# Side-chain swaps in an antibody Fv against RelE

The target is the archaeal addiction module toxin RelE.

Target sequence: MYNLDIKPEADKIFSKLSKKNKKQLAIIYKKIEEIRNNPEHDYKFLRTPLQSFKRVHIDKHFVLIFKIDHENEIVDIYYFDHHDKVYEWQPKE

Starting Fv, numbered sequentially along each chain: VH: EVQLVESGAEVKKPGSSVKVSCKASGYNFLGSIIHWVRQAPGQGLEWMGGIIVLLDEAYYAQKFQGRVTITADESTSTAYMELSSLRSEDTAVYYCARTYLFAPGKLEVWGQGTTVTVSS VL: QSALTQPASVSGSLGQSVTISCTGTSSNDISKGFISWYQQHPGKAPNLMIYEKNRQSGVSNRFSGSKSGNTASLTISGLQAEDEADYYCSSWKGQVIQVFGGGTKLTVL

Here is the predicted structure of the unmutated complex.
């Protein structure tokens, strides 16, 4: 199982979800566990200009955005939003 | 600041039960996993179980399965551990400890410990 | 028997270095897992020192963690009197299950 690093922007989103939609946060938590257990799975990438980021769907309409660092065995969680808003996201790398 | 404050020391007779509380402050309780770890006099740390507060799902060490119940009350930000059918070997300090939901295995905040003495 | 194997005791002189080992068992292989290290002074709760290879806030850079295969190591350099304590390694399974080593008493001579 890979280690986990939650980036500050994602952490803020999850903190809000704990108050506003704990069912969705529980789904996110279980999906992150799945990713950490299956880091070699062929996850889809976002399109340009976000092509360095992997994504999975949460529910029907939301997207969890992450990277997998195989050298250090870390899953980096960057962002979570509605699929219509993901390409408006400005990553702070 | 993040704190865990446990209930006071208890003296119990064999065959009875004890329920230790662990009140959390200074953070989002729903984003926690609360662990229970005991330490008998002169002995090492022994994990008893833990609860994922978000999921209301408790997990137990095999040794304690059937004697321990771990619960959480979101409204009071308090976790509980109840150990039944007490024996003299259950005499120990009982710690609660917290991990952040997304950093499992990082027990970074500990309660002060609750001494439970089981004597006939 | 502990799920992780630690020496019962180690000792070192002031200013020297000491290494405390933590080895997985057949039921608790740590070669692919993470290890945490805790320090416990008498009468006090354990204090997290190392999470994987990362020192926690306020922990001296004299403490370092490493892992090679199924053995993790805590190295304490420049031993000081206050380093005399019990040290525990820990691993975890999934999200919740914790596994502790038997503990190592460090004596500073």
């Amino acid at each position: 199982m890979y280690n986990l690093d939650i980036k500050p922007e994602a952490d803020k989103i999850f903190s809000k979800l704990s108050k506003k939609n704990k069912k969705q946060l529980a789904i996110i938590y279980k999906k992150i566990e799945e990713i950490r257990n299956n880091p070699e799975h062929d996850y889809k990438f976002l399109r340009t200009p976000l092509q360095s980021f992997k994504r999975v769907h949460i529910d029907k309409h939301f997207v969890l955005i992450f990277k997998i660092d195989h050298e250090n065995e870390i899953v980096d969680i960057y962002y979570f939003d509605h699929h219509d808003k993901v390409y408006e996201w400005q990553p702070k790398e | 600041e993040v704190q865990l404050v446990e209930s006071g020391a208890e003296v119990k007779k064999p065959g009875s039960s004890v329920k230790v509380s662990c009140k959390a402050s200074g953070y989002n309780f729903l984003g926690s996993i609360i662990h229970w770890v005991r330490q008998a006099p002169g002995q090492g740390l022994e994990w008893m179980g833990g609860i994922i507060v978000l999921l209301d799902e408790a997990y137990y060490a095999q040794k304690f399965q059937g004697r321990v119940t771990i619960t959480a009350d979101e409204s009071t930000s308090t976790a509980y551990m109840e150990l039944s059918s007490l024996r003299s070997e259950d005499t120990a300090v009982y710690y609660c400890a917290r991990t952040y939901l997304f950093a499992p295995g990082k027990l970074e905040v500990w309660g002060q410990g609750t001494t439970v003495t089981v004597s006939s | 028997q502990s799920a992780l194997t630690q020496p019962a005791s180690v000792s070192g002189s002031l200013g020297q270095s000491v290494t405390i080992s933590c080895t997985g068992t057949s039921s608790n292989d740590i070669s692919k897992g993470f290890i945490s290290w805790y320090q416990q002074h008498p009468g006090k709760a354990p204090n997290l020192m190392i999470y994987e290879k990362n020192r926690q806030s306020g922990v001296s850079n004299r403490f370092s963690g490493s892992k090679s295969g199924n053995t993790a190591s805590l190295t304490i350099s420049g031993l000081q009197a206050e380093d005399e304590a019990d040290y525990y390694c820990s691993s975890w399974k999934g999200q919740v299950i914790q596994v502790f080593g038997g503990g190592t008493k460090l004596t500073v001579l």

Every structure here is a computational prediction, and every outcome comes from scoring the modelled interface rather than from measurement.

## The heavy-chain loops and the surface around target Y29

The first design swaps heavy-chain N to D at position 28 and F to T at position 102. N28 hydrogen-bonds to target S18, while F102 nestles among target L4, I6, F14, L25, Y29 and I32. The pair ranks far lower than the start, which remains the incumbent. No reliable bound structure emerges. Threonine is probably too small and polar for that hydrophobic patch, though either swap could contribute.

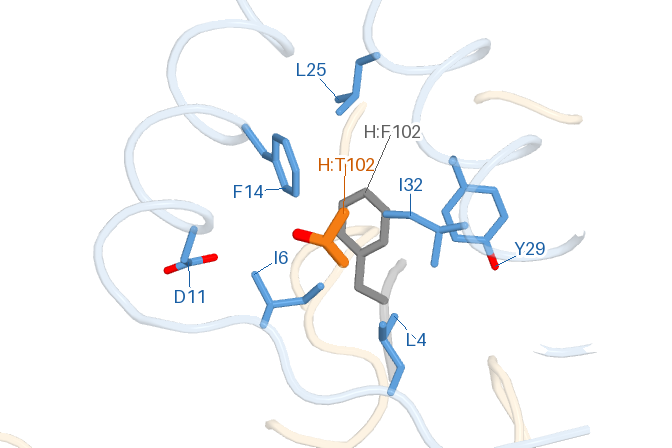
Heavy-chain F to T at position 102, with the old side chain gray, the new one orange, and target L4, I6, D11, F14, L25, Y29 and I32 blue. Throughout, dashed lines are the polar contacts of just the one model drawn; the discussion ignores those that don't recur across predictions.

Heavy-chain F to L at position 102 changes only the residue in that patch. This is predicted to weaken binding greatly, and again the Fv cannot be placed with confidence. Leucine is still hydrophobic, so the site seems to need the size or flat shape of the ring too.

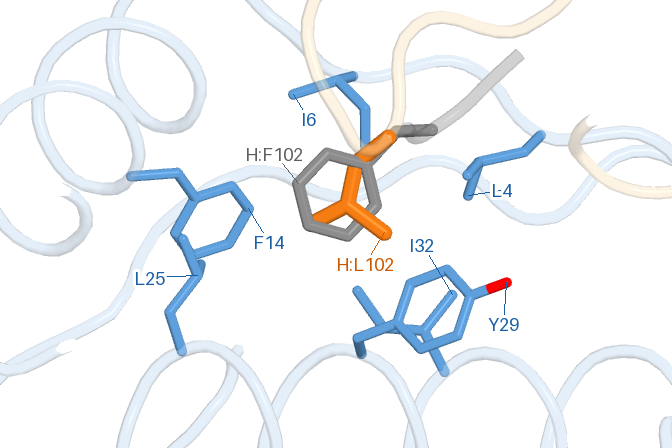
Heavy-chain F to L at position 102, with target L4, I6, F14, L25, Y29 and I32.

Next come heavy-chain L to T at position 54 and light-chain F to S at position 34. L54 lies against target K22, L25 and A26, and F34 against target Y2 and N3. The design is far inferior by the score. T54 keeps only target A26, and S34 just grazes target N3. Both smaller, polar residues give up packing, which likely outweighs minor new contacts elsewhere.

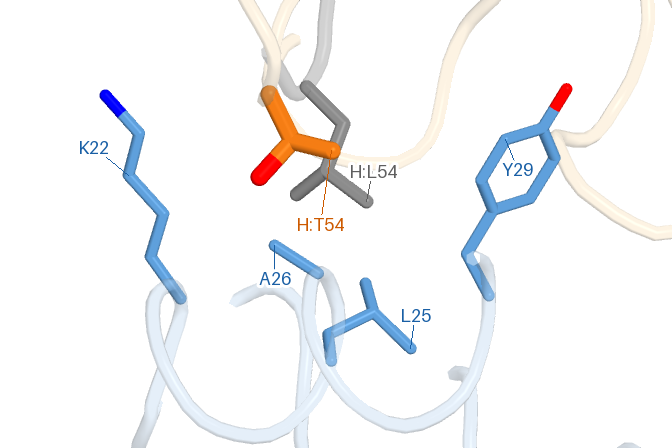
Heavy-chain L to T at position 54, with target K22, L25, A26 and Y29.

## Target D11 and the edges of the site

Heavy-chain I to M at position 33 is paired with Y to I at position 100 of the same chain. I33 brushes target Y29, and Y100 hydrogen-bonds to target D11. The predicted effect is negative. M33 finds no consistent partner, and I100, lacking a hydroxyl, hardly reaches D11. The cost cannot be assigned to either swap.

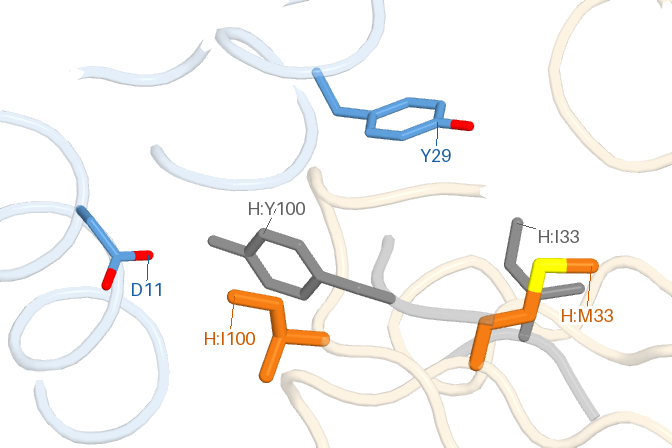
Heavy-chain Y to I at position 100 and I to M at position 33, with target D11 and Y29.

Heavy-chain Y to D at position 100 replaces that same hydrogen-bonding tyrosine on its own. The design ranks about level with the incumbent and is not kept. D100 puts a negative charge near target D11, which would normally be unfavorable, so this contact probably carries little weight.

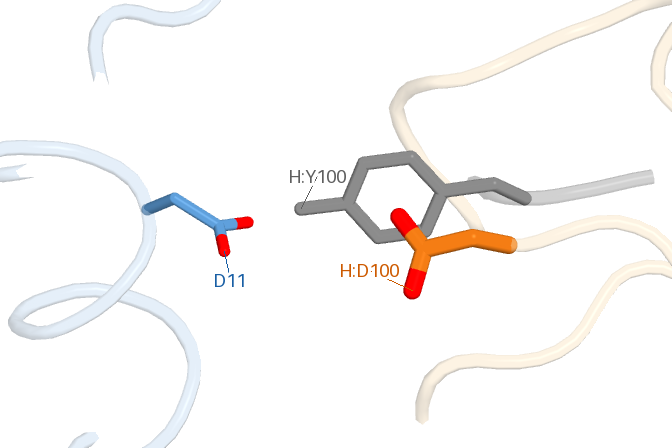
Heavy-chain Y to D at position 100, with target D11.

Two heavy-chain leucines change together: L to W at position 30 and L to Y at position 55. L30 rests on target S18 and K22, and L55 on target A26, Y29 and K30. The combination is expected to hurt. W30 keeps the same partners, while Y55 contacts target A26 and Y29 and hydrogen-bonds to the backbone of A26 and K30. These contacts don't explain the drop, though the bulkier rings may fit less comfortably.

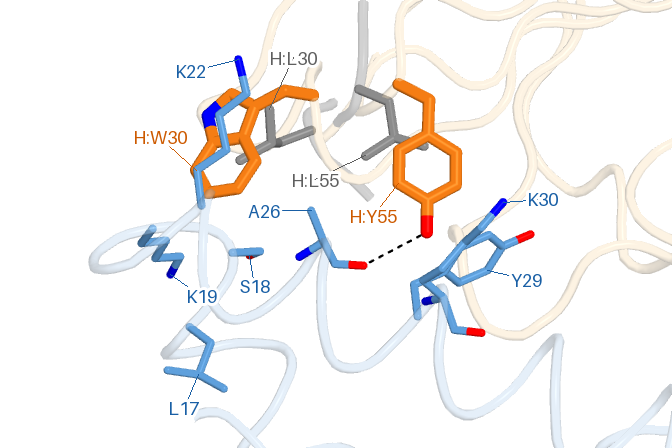
Heavy-chain L to Y at position 55 and L to W at position 30, with target S18, K22, A26, Y29 and K30.

Heavy-chain Y to R at position 100 trades the tyrosine bonded to target D11 for a cation. Predicted binding is essentially unchanged, and the incumbent stays. R100 does form a salt bridge with D11. Since opposite charges fare alike here, the position may be exposed enough for water to screen them.

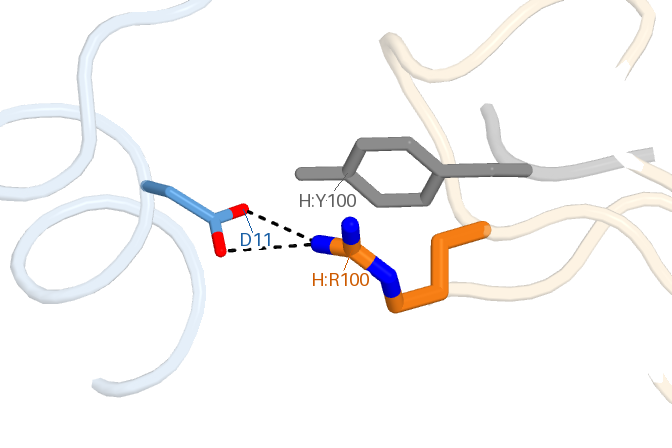
Heavy-chain Y to R at position 100, with target D11.

## The light-chain loops, the target's N terminus and E33

Light-chain G to S at position 94 alters a residue that only skims target M1. The effect is neutral by the score, so glycine stays. Serine makes the same marginal contact and apparently adds nothing useful.

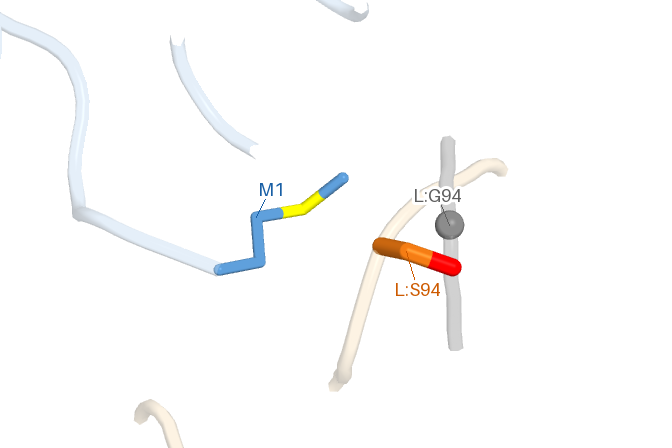
Light-chain G to S at position 94, with target M1.

The next design makes two light-chain swaps, F to I at position 34 and Q to T at position 95. F34 covers target Y2 and N3, and Q95 leans on target Y29 and E33. It ranks higher and becomes the incumbent, carrying both swaps forward. I34 retains target N3, while T95 still touches target Y29 and now hydrogen-bonds to E33. Light-chain W92 also gains packing against target R36, as does heavy-chain Y100 against target D11. A short hydroxyl side chain meeting a carboxylate is a plausible source of the gain, but neither swap is tested alone.

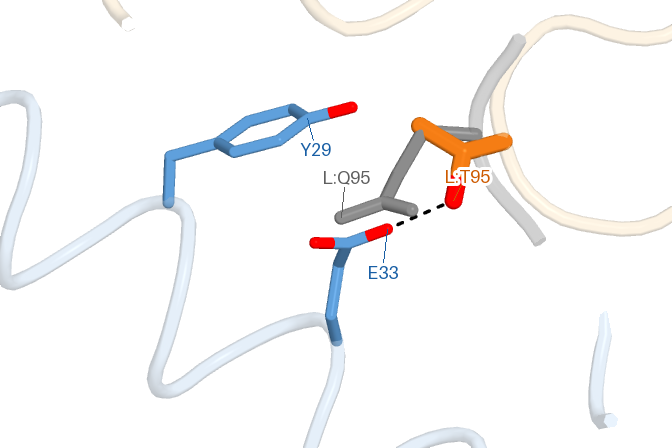
Light-chain Q to T at position 95, with target Y29 and E33.

Heavy-chain Y to N at position 100 now accompanies light-chain G to L at position 94. Y100 both presses against and hydrogen-bonds to target D11, and G94 lightly touches target M1 and R36. The design is inferior by the score. N100 loses hold of D11, L94 merely grazes M1, and light-chain K32 loses contact with target E73. Asparagine may be too short, or the light-chain loop may accommodate leucine poorly.

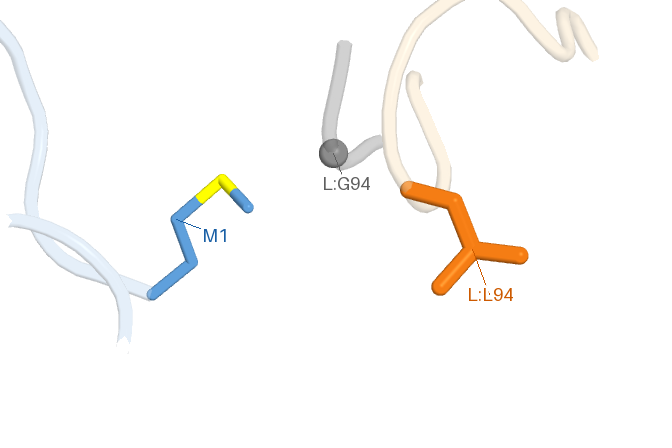
Light-chain G to L at position 94, with target M1.

## CDR-H3 beside target D11 and Y29

Heavy-chain Y to R at position 100 is combined with light-chain I to V at position 34, replacing residues that contact target D11 and N3, respectively. The ranking hardly moves, and neither swap is kept. R100 only brushes D11, while V34 still sits against N3, suggesting that a slightly smaller hydrophobic residue can do that job.

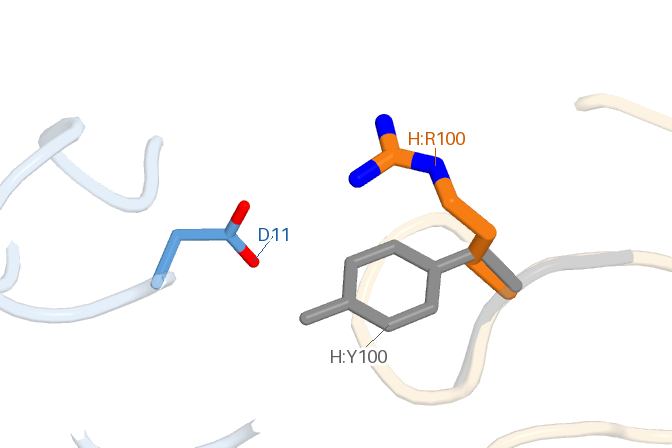
Heavy-chain Y to R at position 100, beside target D11.

Heavy-chain Y to R at position 100 then appears alone, removing the tyrosine's packing and hydrogen bond with target D11. It roughly ties with the incumbent, which stays. The salt bridge to D11 forms this time, but it seems worth no more than the contacts it replaces.

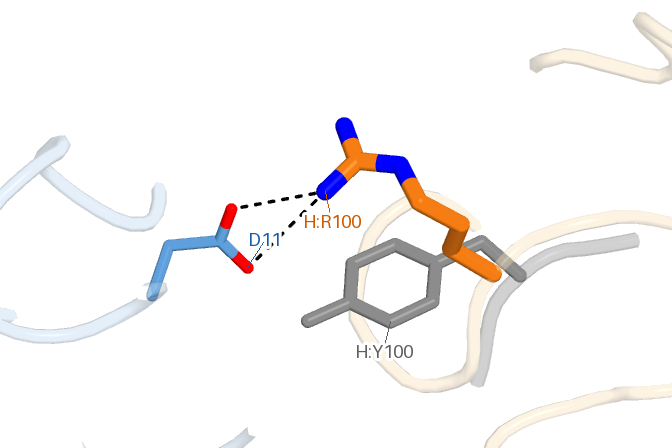
Target D11 and the swap of heavy-chain Y to R at position 100.

Heavy-chain L to P at position 101 changes a residue lying against target Y29. The predicted effect is strongly negative. Proline still touches Y29, so the contacts offer no explanation. Its constrained backbone and missing amide hydrogen may distort the loop that presents neighboring F102.

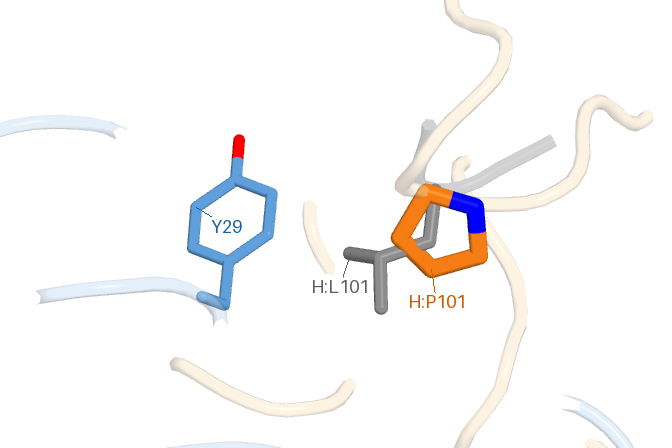
Heavy-chain L to P at position 101, with target Y29.

## The heavy-chain loops along the target's helices

Heavy-chain G to L at position 31 adds a side chain where glycine has no stable target contact. This is predicted to strengthen binding, and L31 joins the incumbent. It settles against target S18, while heavy-chain P104 takes over from F102 in contacting target L4. The leucine likely fills unused space beside the helix, and this time the credit belongs to a single swap.

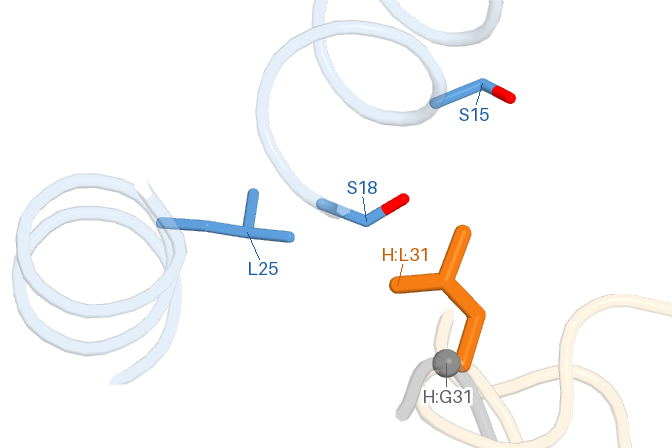
Heavy-chain G to L at position 31, with target S15, S18 and L25.

Another design swaps heavy-chain L to I at position 30 and L to G at position 101. L30 contacts target S18 and K22, and L101 contacts target Y29. It ranks lower. I30 holds only K22, and G101 has no lasting contact. Other residues gain some packing, but the lost surface or a floppier CDR-H3 probably matters more.

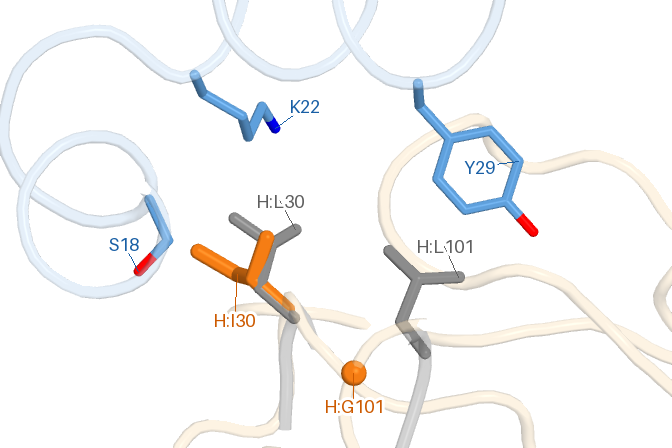
Heavy-chain L to I at position 30 and L to G at position 101, with target S18, K22 and Y29.

Heavy-chain L to G at position 55 comes with heavy-chain Y to K at position 100. L55 spans target A26, Y29 and K30, and Y100 engages target D11. Together they are expected to hurt badly. Neither new residue holds a steady contact. Because position 100 tolerates aspartate and arginine, losing the side chain at 55 is the likelier cause, although it is not isolated.

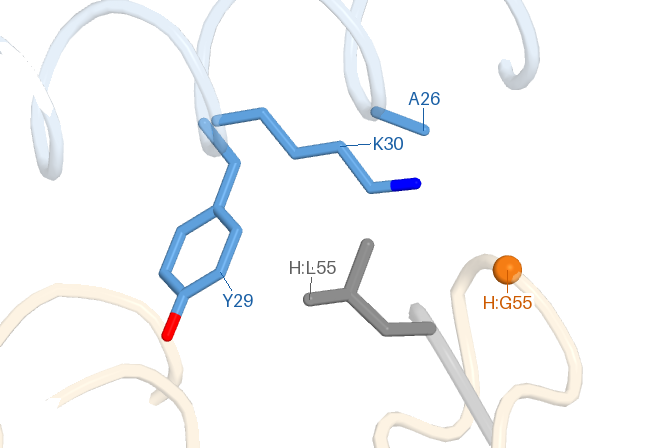
Heavy-chain L to G at position 55, with target A26, Y29 and K30.

Heavy-chain L to I at position 55 is paired with light-chain I to F at position 34. The leucine touches target A26, Y29 and K30, and I34 touches target N3. The design scores about the same and is not carried forward. Both replacements keep those partners, which probably explains the tie. Restoring F34 without evident cost hints that light-chain T95 matters more in the earlier pair.

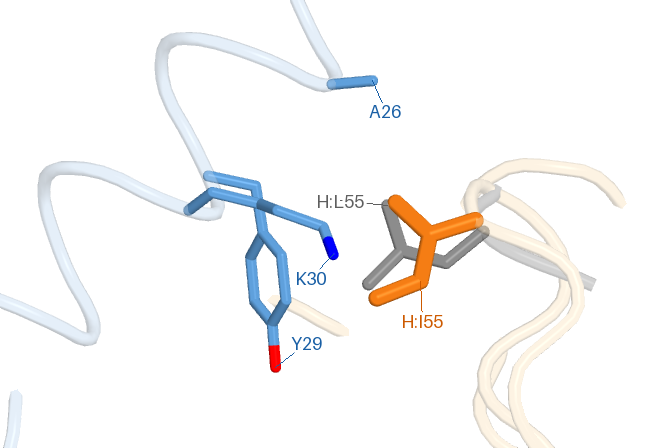
Heavy-chain L to I at position 55, with target A26, Y29 and K30.

Heavy-chain L to E at position 55 is combined with heavy-chain L to R at position 107. L55 lies along target A26, Y29 and K30, whereas L107 has no regular target partner. The design is superior by the score and becomes the incumbent. E55 stays against target Y29 and forms a salt bridge with K30, and R107 forms another with target D11. Heavy-chain K106 also pairs with target D5, although some light-chain packing is lost. Better charge complementarity is the likely reason, with each swap's share unknown.

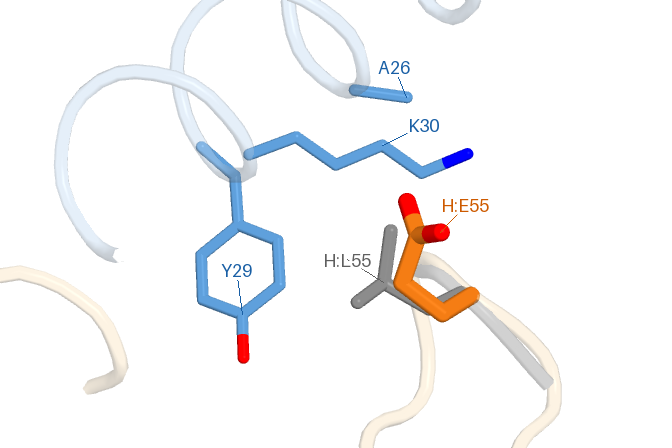
Heavy-chain L to E at position 55, with target A26, Y29 and K30.

## The whole interface

That design is the best overall and ranks far higher than the start. It carries heavy-chain L31, E55 and R107 with light-chain I34 and T95, and its interface is predicted with confidence.

Its sequence: VH: EVQLVESGAEVKKPGSSVKVSCKASGYNFLLSIIHWVRQAPGQGLEWMGGIIVLEDEAYYAQKFQGRVTITADESTSTAYMELSSLRSEDTAVYYCARTYLFAPGKREVWGQGTTVTVSS VL: QSALTQPASVSGSLGQSVTISCTGTSSNDISKGIISWYQQHPGKAPNLMIYEKNRQSGVSNRFSGSKSGNTASLTISGLQAEDEADYYCSSWKGTVIQVFGGGTKLTVL

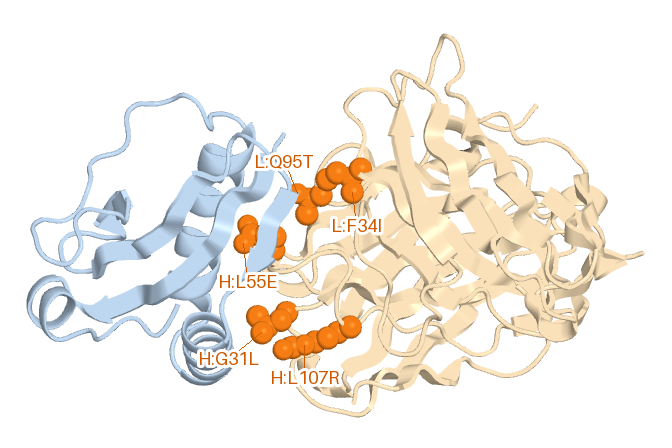
The whole complex, with the target pale blue, the binder pale orange and side chains that differ from the start as orange spheres.

The predictions favor a hydrophobic center. Heavy-chain position 102 does best with phenylalanine against target F14, L25, Y29 and I32, supported by heavy-chain leucines at 30, 31, 54 and 101 along the target surface from S18 to Y29. Heavy-chain position 55 appears to need a medium-sized side chain that reaches target Y29.

Around that center, the favored design has matched polar groups: heavy-chain E55, K106 and R107 face target K30, D5 and D11, respectively, and light-chain T95 hydrogen-bonds to target E33 and R36. Two unvaried framework residues also take part, heavy-chain E74 with target K22 and light-chain Y51 with target N3. There is some latitude at heavy-chain 100, which accepts Y, D or R, and at light-chain 34, which accepts hydrophobic F, I or V.

The predictions argue most directly against shrinking heavy-chain F102 or putting proline at 101. Paired swaps also caution against glycine at heavy-chain 55 or 101, large aromatics at heavy-chain 30 and 55, and small polar residues at heavy-chain 54 and light-chain 34.